Engineer: The target is an SprT-like domain-containing protein from Actinomycetes: MKREEARVLARSLMDAAGLADWRFRFDHAKRRAGACTHSTRTISLSGPLTDLYDATTIRGVILHEIAHALVGPAHGHDAAWKRAARALGAPDSARLSSSLPAPDAPWVGTCPRCGAKRRLYRAPRRVSSCGMCSRAFDPALILTWEHRGKAASPGRVYERELAALRR

The starting design is an 82-residue minibinder: NDDEDEDEEMEETEEMIESAKKLLYLLKQQGGKFAKAYRDLKKVERRLEENVFRMMNGLPPKAPLMSKKKVEEDNDEIKKLL

The predicted pose of the binder on its target:
């Protein structure tokens, strides 16, 4: 969605929800699509993620943050927040932003069993195993890494840990 | 810059989770010898996962139960013993 279109949409939805005195801005977050900052009365969207997402998705993110603004800082994703989100026609799931694509992370780890992917902006410093197959660490589920689509070693510290865990 | 710092904090927290999980694996391999250390570290690991979830949803993280430096030091020391 174009950022100026998202700004106009956010301002319109915020005014309609009684947040005329709240500010809107874009930020540089690459993993979190939106935020509600009560101390400054500010709703923000990720500029990078806004560039990638469609208008329906961005509307859902804006309404999610508006629900936080309406219920106040003492509420997480509790029953009060869910009621506000439903009244706004927003998704009432706390996982909205976690299900969306992460477009610019150059390091991609892949589970050898289920193919699930983990994306990092920096090279992984530590060996990790697939969290989708098991919440516990499992050496059989250790991720394999690519950098910008090519197989790559994260470095000597990582390789030493990998060797130690395979002993 | 504050947004980039938040992304870095989330990545650091995720690294701490992976270090804790590996240490829990190593402690579990020792049977009941380190049962208390295992339980205490499991609480630390769960708090770290809660904080990643909170940050992804625009909420402030809760205070960690153990520093990043301490988690990494304990992990390295236990690997030397095992």
């Amino acid at each position: 969605m174009k950022r100026e279109e998202a700004r106009v949409l956010a301002r319109s939805l915020m005014d309609a929800a009684g947040l005329a005195d709240w500010r809107f801005r874009f930020d540089h977050a690459k993993r979190r699509a939106g935020a509600c900052t009560h101390s400054t009365r500010t709703i923000s969207l990720s500029g990078p993620l806004t560039d990638l997402y469609d208008a329906t998705t961005i509307r859902g993110v804006i309404l999610h943050e508006i629900a936080h603004a309406l219920v106040g800082p003492a509420h997480g994703h509790d029953a009060a927040w869910k009621r506000a989100a439903r009244a706004l026609g927003a998704p009432d799931s706390a996982r909205l932003s976690s299900s969306l694509p992460a477009p610019d992370a150059p390091w991609v780890g892949t589970c050898p069993r289920c193919g699930a992917k983990r994306r990092l902006y920096r090279a992984p410093r530590r060996v990790s195993s697939c969290g989708m197959c098991s919440r516990a660490f499992d050496p059989a589920l250790i991720l394999t890494w690519e950098h910008r689509g090519k197989a790559a070693s994260p470095g000597r510290v990582y390789e030493r840990e990998l060797a130690a865990l395979r002993r | 810059n504050d947004d980039e710092d938040e992304d870095e904090e989330m990545e650091e927290t995720e690294e701490m989770i992976e270090s804790a999980k590996k240490l829990l694996y190593l402690l579990k391999q020792q049977g009941g010898k380190f049962a208390k250390a295992y339980r205490d570290l499991k609480k630390v690991e769960r708090r770290l996962e809660e904080n990643v979830f909170r940050m992804m949803n625009g909420l402030p993280p809760k205070a960690p139960l153990m520093s990043k430096k301490k988690v990494e030091e304990d992990n390295d020391e236990i690997k030397k013993l095992l």

How does it sit?

Analyst: All structures and binding outcomes here are computed, not measured. The binder has three helices. The first lays acidic side chains against target Arg31, Arg32, Arg122 and Arg125, while its Lys22 and Tyr25 meet target Phe137. The end of the second reaches target His77 and Ala94, and Lys79 on the third pairs with target Glu161. This is our first baseline.

Engineer: Is E14Y+D76Q an upgrade over the baseline?

Analyst: No, it's a predicted sideways move. Position 14 in helix 1 trades a salt bridge with target Arg31 for packing against Arg95. The pose shifts and binder Glu11 takes up Arg31, which may compensate. Position 76 in helix 3 has no steady contact either way.

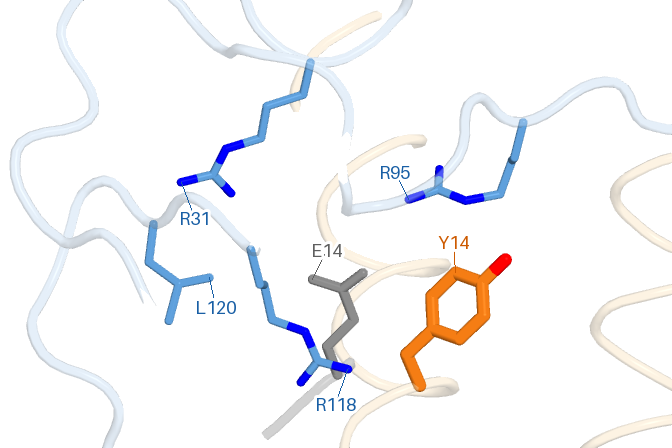
E14Y, with the old side chain gray, the new one orange, and target Arg31, Arg95, Arg118 and Leu120 blue. Throughout, dashed lines are the polar contacts of just the one model drawn; the discussion ignores those that don't recur across predictions.

Engineer: Is M56Y likely to harm binding?

Analyst: No, likely neutral. Met56 in helix 2 touches target Ser98 and hydrogen-bonds through its backbone to Ser97. Tyrosine rests against both and Arg31, but that bond goes, as does binder Asp3's salt bridge to target Arg32. The baseline stays.

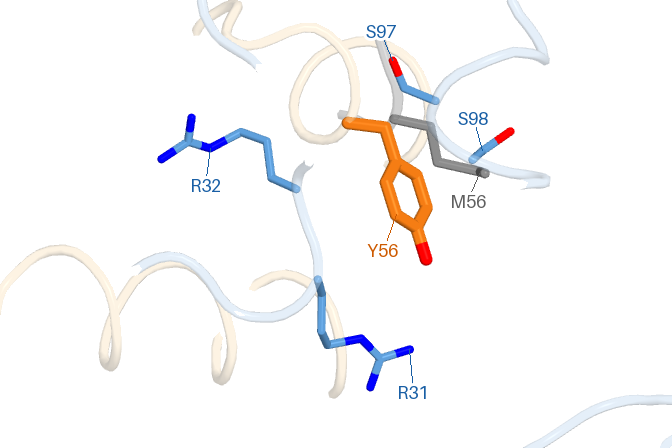
M56Y beside target Arg31, Ser97 and Ser98.

Engineer: True or false: Y25W+N57D would cost some binding.

Analyst: False; it gains predicted binding and becomes the baseline. Trp25 keeps tyrosine's contacts with target Phe137 and Pro139. Asn57 touches target His77 and bonds to Ala94's backbone, whereas Asp57 hydrogen-bonds to His64, His68, His77 and Cys36's backbone. A carboxylate may suit these histidines despite nearby Glu65, though either replacement could be responsible.

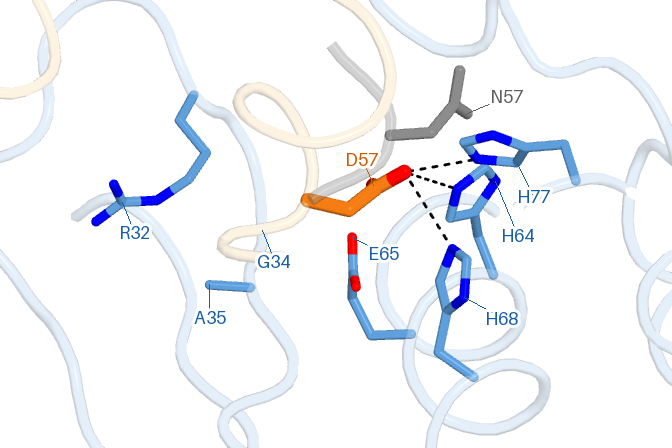
N57D among target His64, Glu65, His68 and His77.

Engineer: Does binding survive S19Q+E49D intact?

Analyst: No, it's predicted to weaken. Ser19 in helix 1 only grazes target Arg126, as Glu49 in helix 2 does Arg135. The design can't be placed reliably, and such faint contacts don't explain the loss.

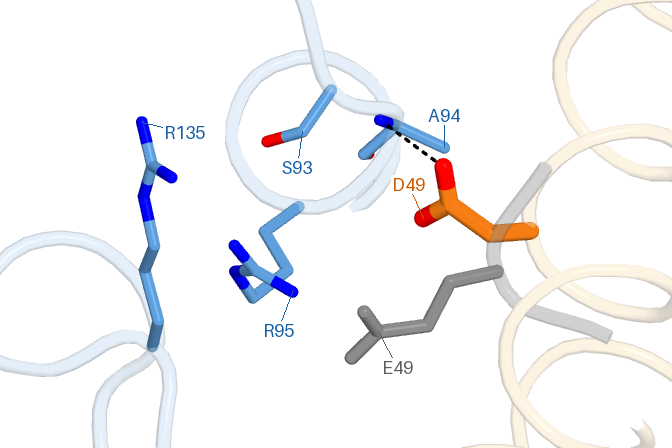
E49D with target Arg95 and Arg135.

Engineer: Is D57P+E72D an upgrade?

Analyst: No, it's a predicted downgrade, with an uncertain binding position. Proline can't reproduce Asp57's hydrogen bonds to the target histidines and may distort helix 2. Glu72 in helix 3 only brushes target Arg126, though shortening it could also matter.

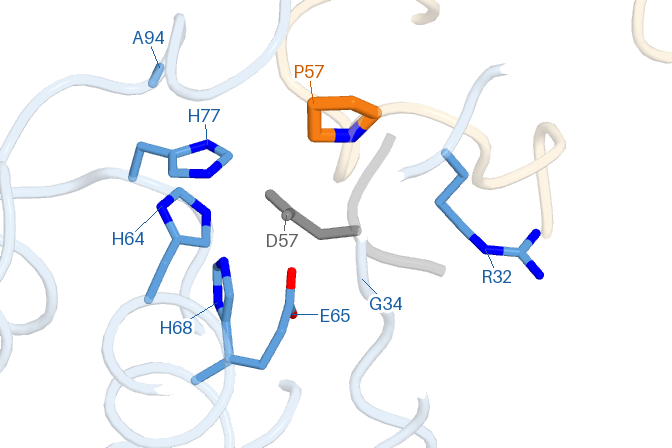
D57P laid onto the earlier design's pose, near target His64, His68 and His77.

Engineer: Is E18P+D57N likely to be harmful?

Analyst: Yes, likely very harmful, and no dependable pose emerges. Glu18 forms a salt bridge with target Arg118 and touches Ser128. Proline removes that charge and probably disrupts helix 1, while Asn57 gives up the carboxylate facing the target histidines.

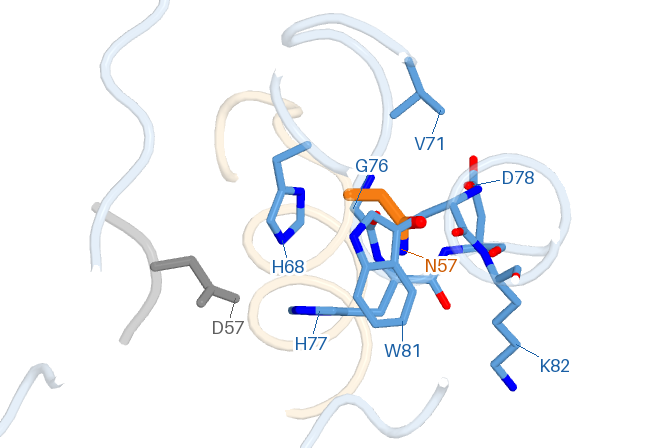
D57N laid onto the earlier design's pose, near target His68, Gly76 and His77.

Engineer: True or false: D3M+D7W would cost some binding.

Analyst: False; predicted binding is retained, and the baseline stays. Early in helix 1, Asp3 pairs with target Arg32 and bonds to His28's backbone, whereas Met3 touches Lys30. Trp7 keeps aspartate's contact with target Arg31 and adds Tyr121. The new packing may offset the lost polar contacts.

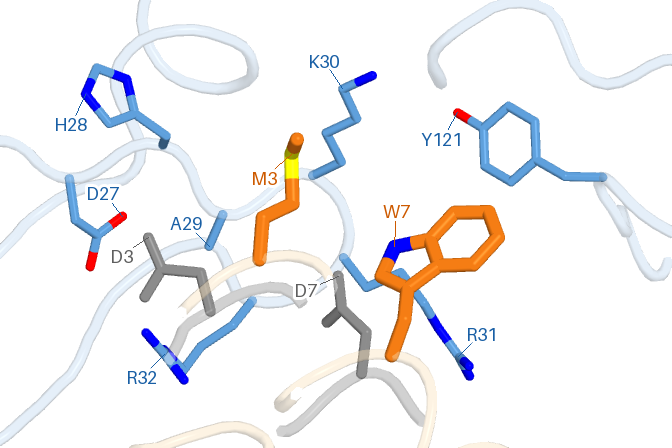
D3M+D7W with target His28, Lys30, Arg31, Arg32 and Tyr121.

Engineer: Does binding survive M10W+R54D intact?

Analyst: No, it's expected to weaken. Met10 in helix 1 lightly touches target Arg31, and Arg54 in helix 2 skims Pro73, His75 and Gly76. Added bulk or reversed charge could matter, but without a trustworthy pose the cause is unclear.

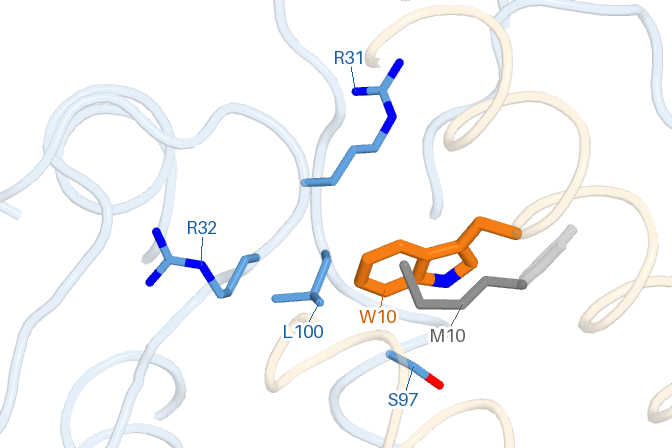
M10W with target Arg31, Arg32, Ser97 and Leu100.

Engineer: Is F53D+D57Y an upgrade?

Analyst: Yes, it's a predicted upgrade, and both replacements join the baseline. Position 53 in helix 2 keeps target Arg95 and lets go of Ala94. Tyr57 exchanges the histidine hydrogen bonds for packing against target Val61, His64 and Leu96. A ring plausibly suits that partly hydrophobic patch, and an acid suits Arg95, but their shares can't be separated.

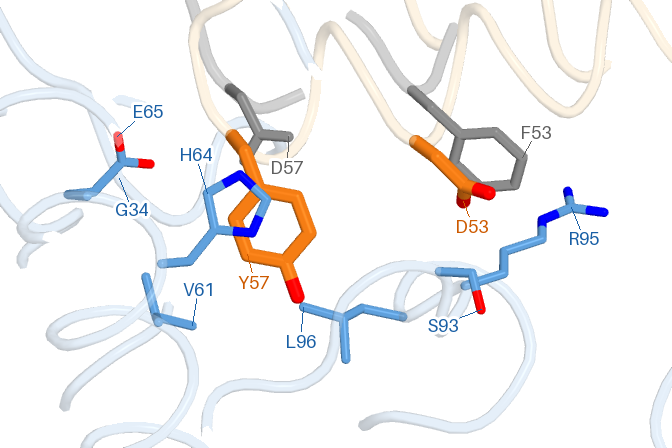
F53D+D57Y with target Val61, His64, Arg95 and Leu96.

Engineer: Is E18R+K22E likely to harm binding?

Analyst: Yes, likely severely, and the design has no reliable placement. In helix 1, Glu18 lies against target Arg118 and Ser128, while Lys22 pairs with Glu161, bonds to Val127's backbone and touches Phe137. Reversing both charges probably sets each against a like charge.

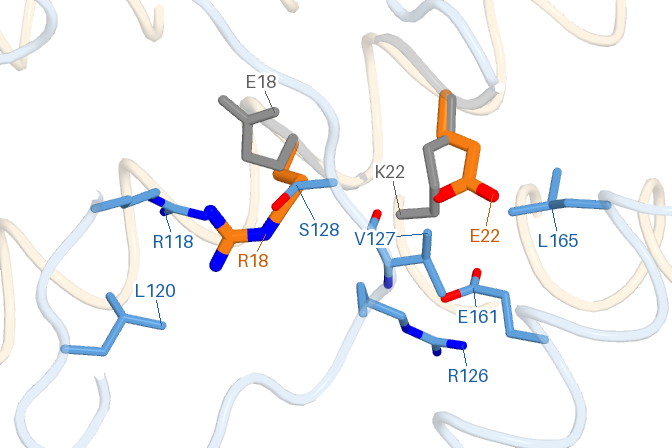
E18R+K22E laid onto the earlier design's pose, near target Arg118, Val127, Ser128 and Glu161.

Engineer: True or false: Y57N+L59I would cost some binding.

Analyst: True, predicted binding falls. Asn57 hydrogen-bonds to target His64 and His77 but lacks tyrosine's reach to Val61 and Leu96. In the following binder loop, Ile59 keeps leucine's contacts with target His68 and Gly76 but loses His77. Binder Met56 also loses target Ala33 and Leu96, suggesting a looser local fit.

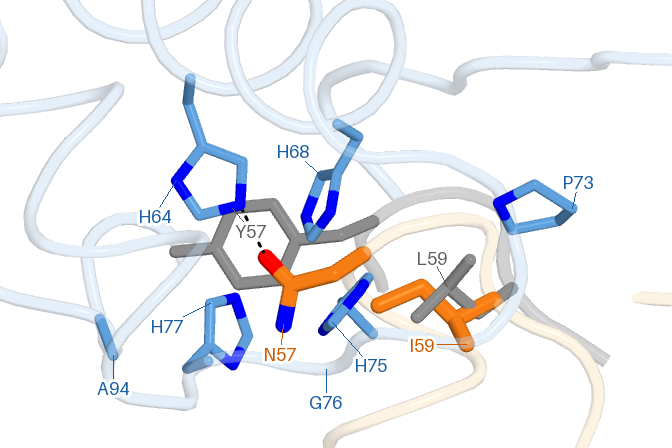
Y57N+L59I with target His64, His68, Gly76 and His77.

Engineer: Does binding survive E8D+Y57N intact?

Analyst: No, it weakens in the prediction. Shortening Glu8 in helix 1 reduces its salt bridge with target Arg122 to a glancing contact. Asn57 meets target His64, His77 and Ala94 but again misses Val61 and Leu96. The repeated loss points toward tyrosine's value, though neither design isolates it.

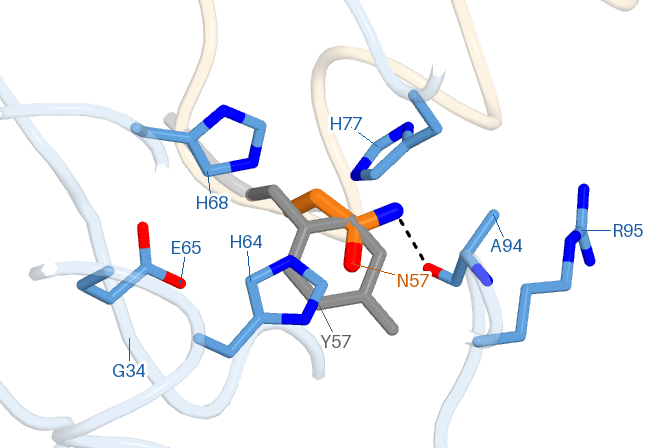
Y57N with target His64, His77 and Ala94.

Engineer: Is D3N+D7R an upgrade?

Analyst: No, it's a large predicted downgrade, with the pose left unresolved. Asp3 pairs with target Arg32, and Asp7 bonds to the backbone of Lys30 and Arg31. Removing both acids and adding a positive charge probably suits this basic loop poorly.

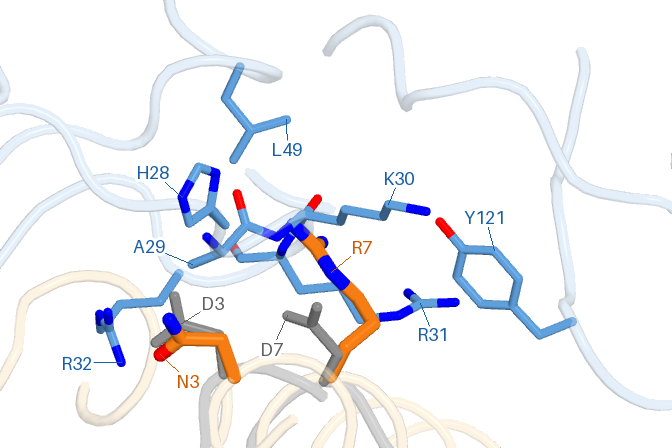
D3N+D7R laid onto the earlier design's pose, near target Lys30, Arg31 and Arg32.

Engineer: Is D3R+E15Y likely to be harmful?

Analyst: Yes, likely harmful. Arg3 pairs with target Asp27 instead of Arg32, and sits close to the positive Arg25 and Arg32. Further along helix 1, Tyr15 trades a salt bridge with target Arg118 for contact with Arg125 and a hydrogen bond to Arg126. Binder Glu11 also loses target Arg31. Poorer charge matching may outweigh the gains.

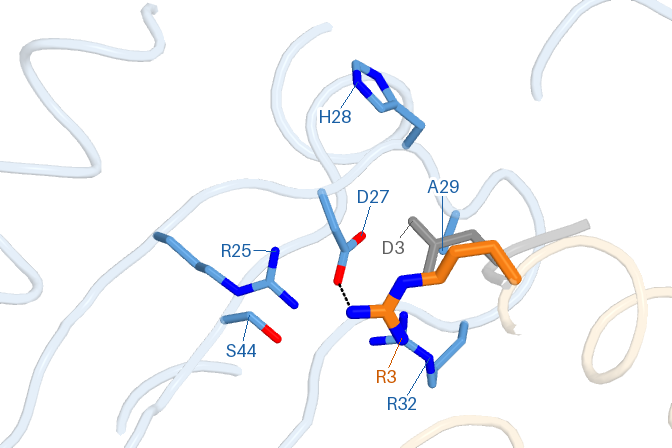
D3R with target Arg25, Asp27 and Arg32.

Engineer: True or false: D7Y+L82Y would cost some binding.

Analyst: True, and the predicted loss is large. Tyr7 lies against target Lys30, Arg31 and Tyr121 without aspartate's bonds to the backbone, and binder Asp3 loses its bond to target His28. At the binder's tail, Tyr82 touches target Ala164, and the backbone bond to Arg167 goes. The lost bonds may matter, but tryptophan at position 7 is tolerated in an earlier design, so bulk alone is a poor explanation.

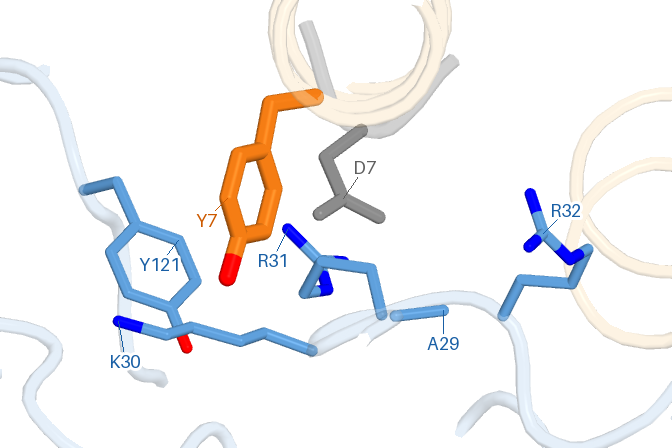
D7Y with target Lys30, Arg31 and Tyr121.

Engineer: Does binding survive K79M intact?

Analyst: Yes, and predicted binding improves greatly, making this the baseline. Lys79 in helix 3 pairs with target Glu161 but sits near the positive Arg126. Methionine gives up the salt bridge and nestles against Glu161 and Leu165. Binder Glu72 now pairs with target Arg126, and binder Asn75 bonds to Glu161. Less repulsion and better hydrophobic packing plausibly explain the gain.

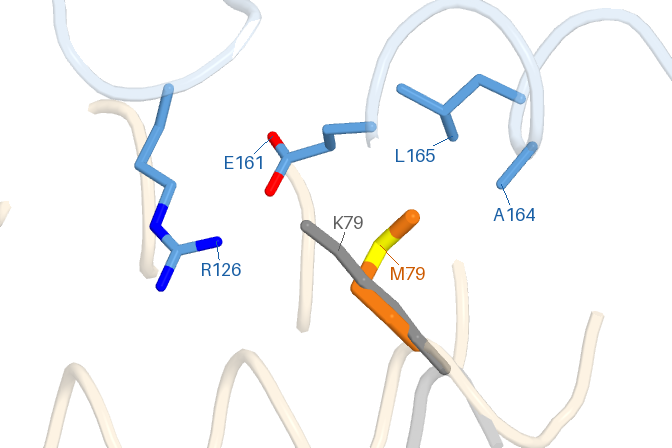
K79M with target Arg126, Glu161, Ala164 and Leu165.

Engineer: Which design ranks best overall?

Analyst: The one carrying Y25W+F53D+N57Y+K79M, predicted to bind far better than the start, with a confidently modelled interface: NDDEDEDEEMEETEEMIESAKKLLWLLKQQGGKFAKAYRDLKKVERRLEENVDRMMYGLPPKAPLMSKKKVEEDNDEIMKLL

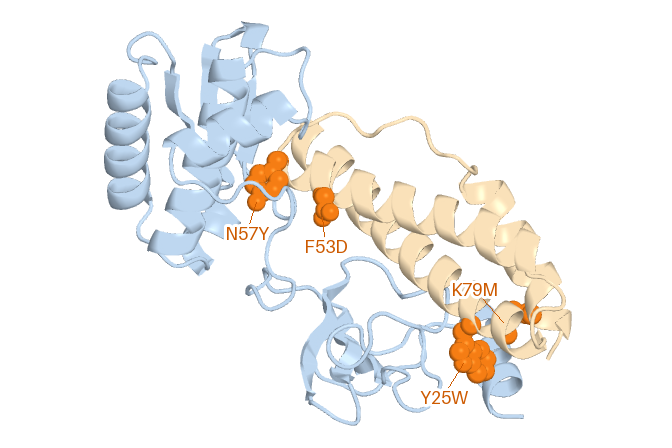
The final complex, with the target pale blue, the binder pale orange and side chains that differ from the start as orange spheres.

Engineer: What does this target want from a binder?

Analyst: The predictions favor an acidic first helix facing the target's arginines: Asp3 and Asp7 at the loop from Lys30 to Arg32, and glutamates at binder positions 8, 11, 15 and 18 toward Arg122, Arg31 and Arg118. They also favor keeping Lys22 beside target Glu161, and an aromatic residue at binder position 25 against Phe137 and Pro139.

Elsewhere they favor packing. Methionine at binder position 79, against target Leu165, has the clearest support because it is changed alone. Tyr57 against target Val61, His64 and Leu96 is supported by paired replacements, as are binder Leu59 beside the histidines and Asp53 opposite target Arg95.

They disfavor arginine facing the basic patches, an acid at position 22, proline in the contacting helices, and asparagine in place of Tyr57, although each of those cautions rests on designs with two replacements.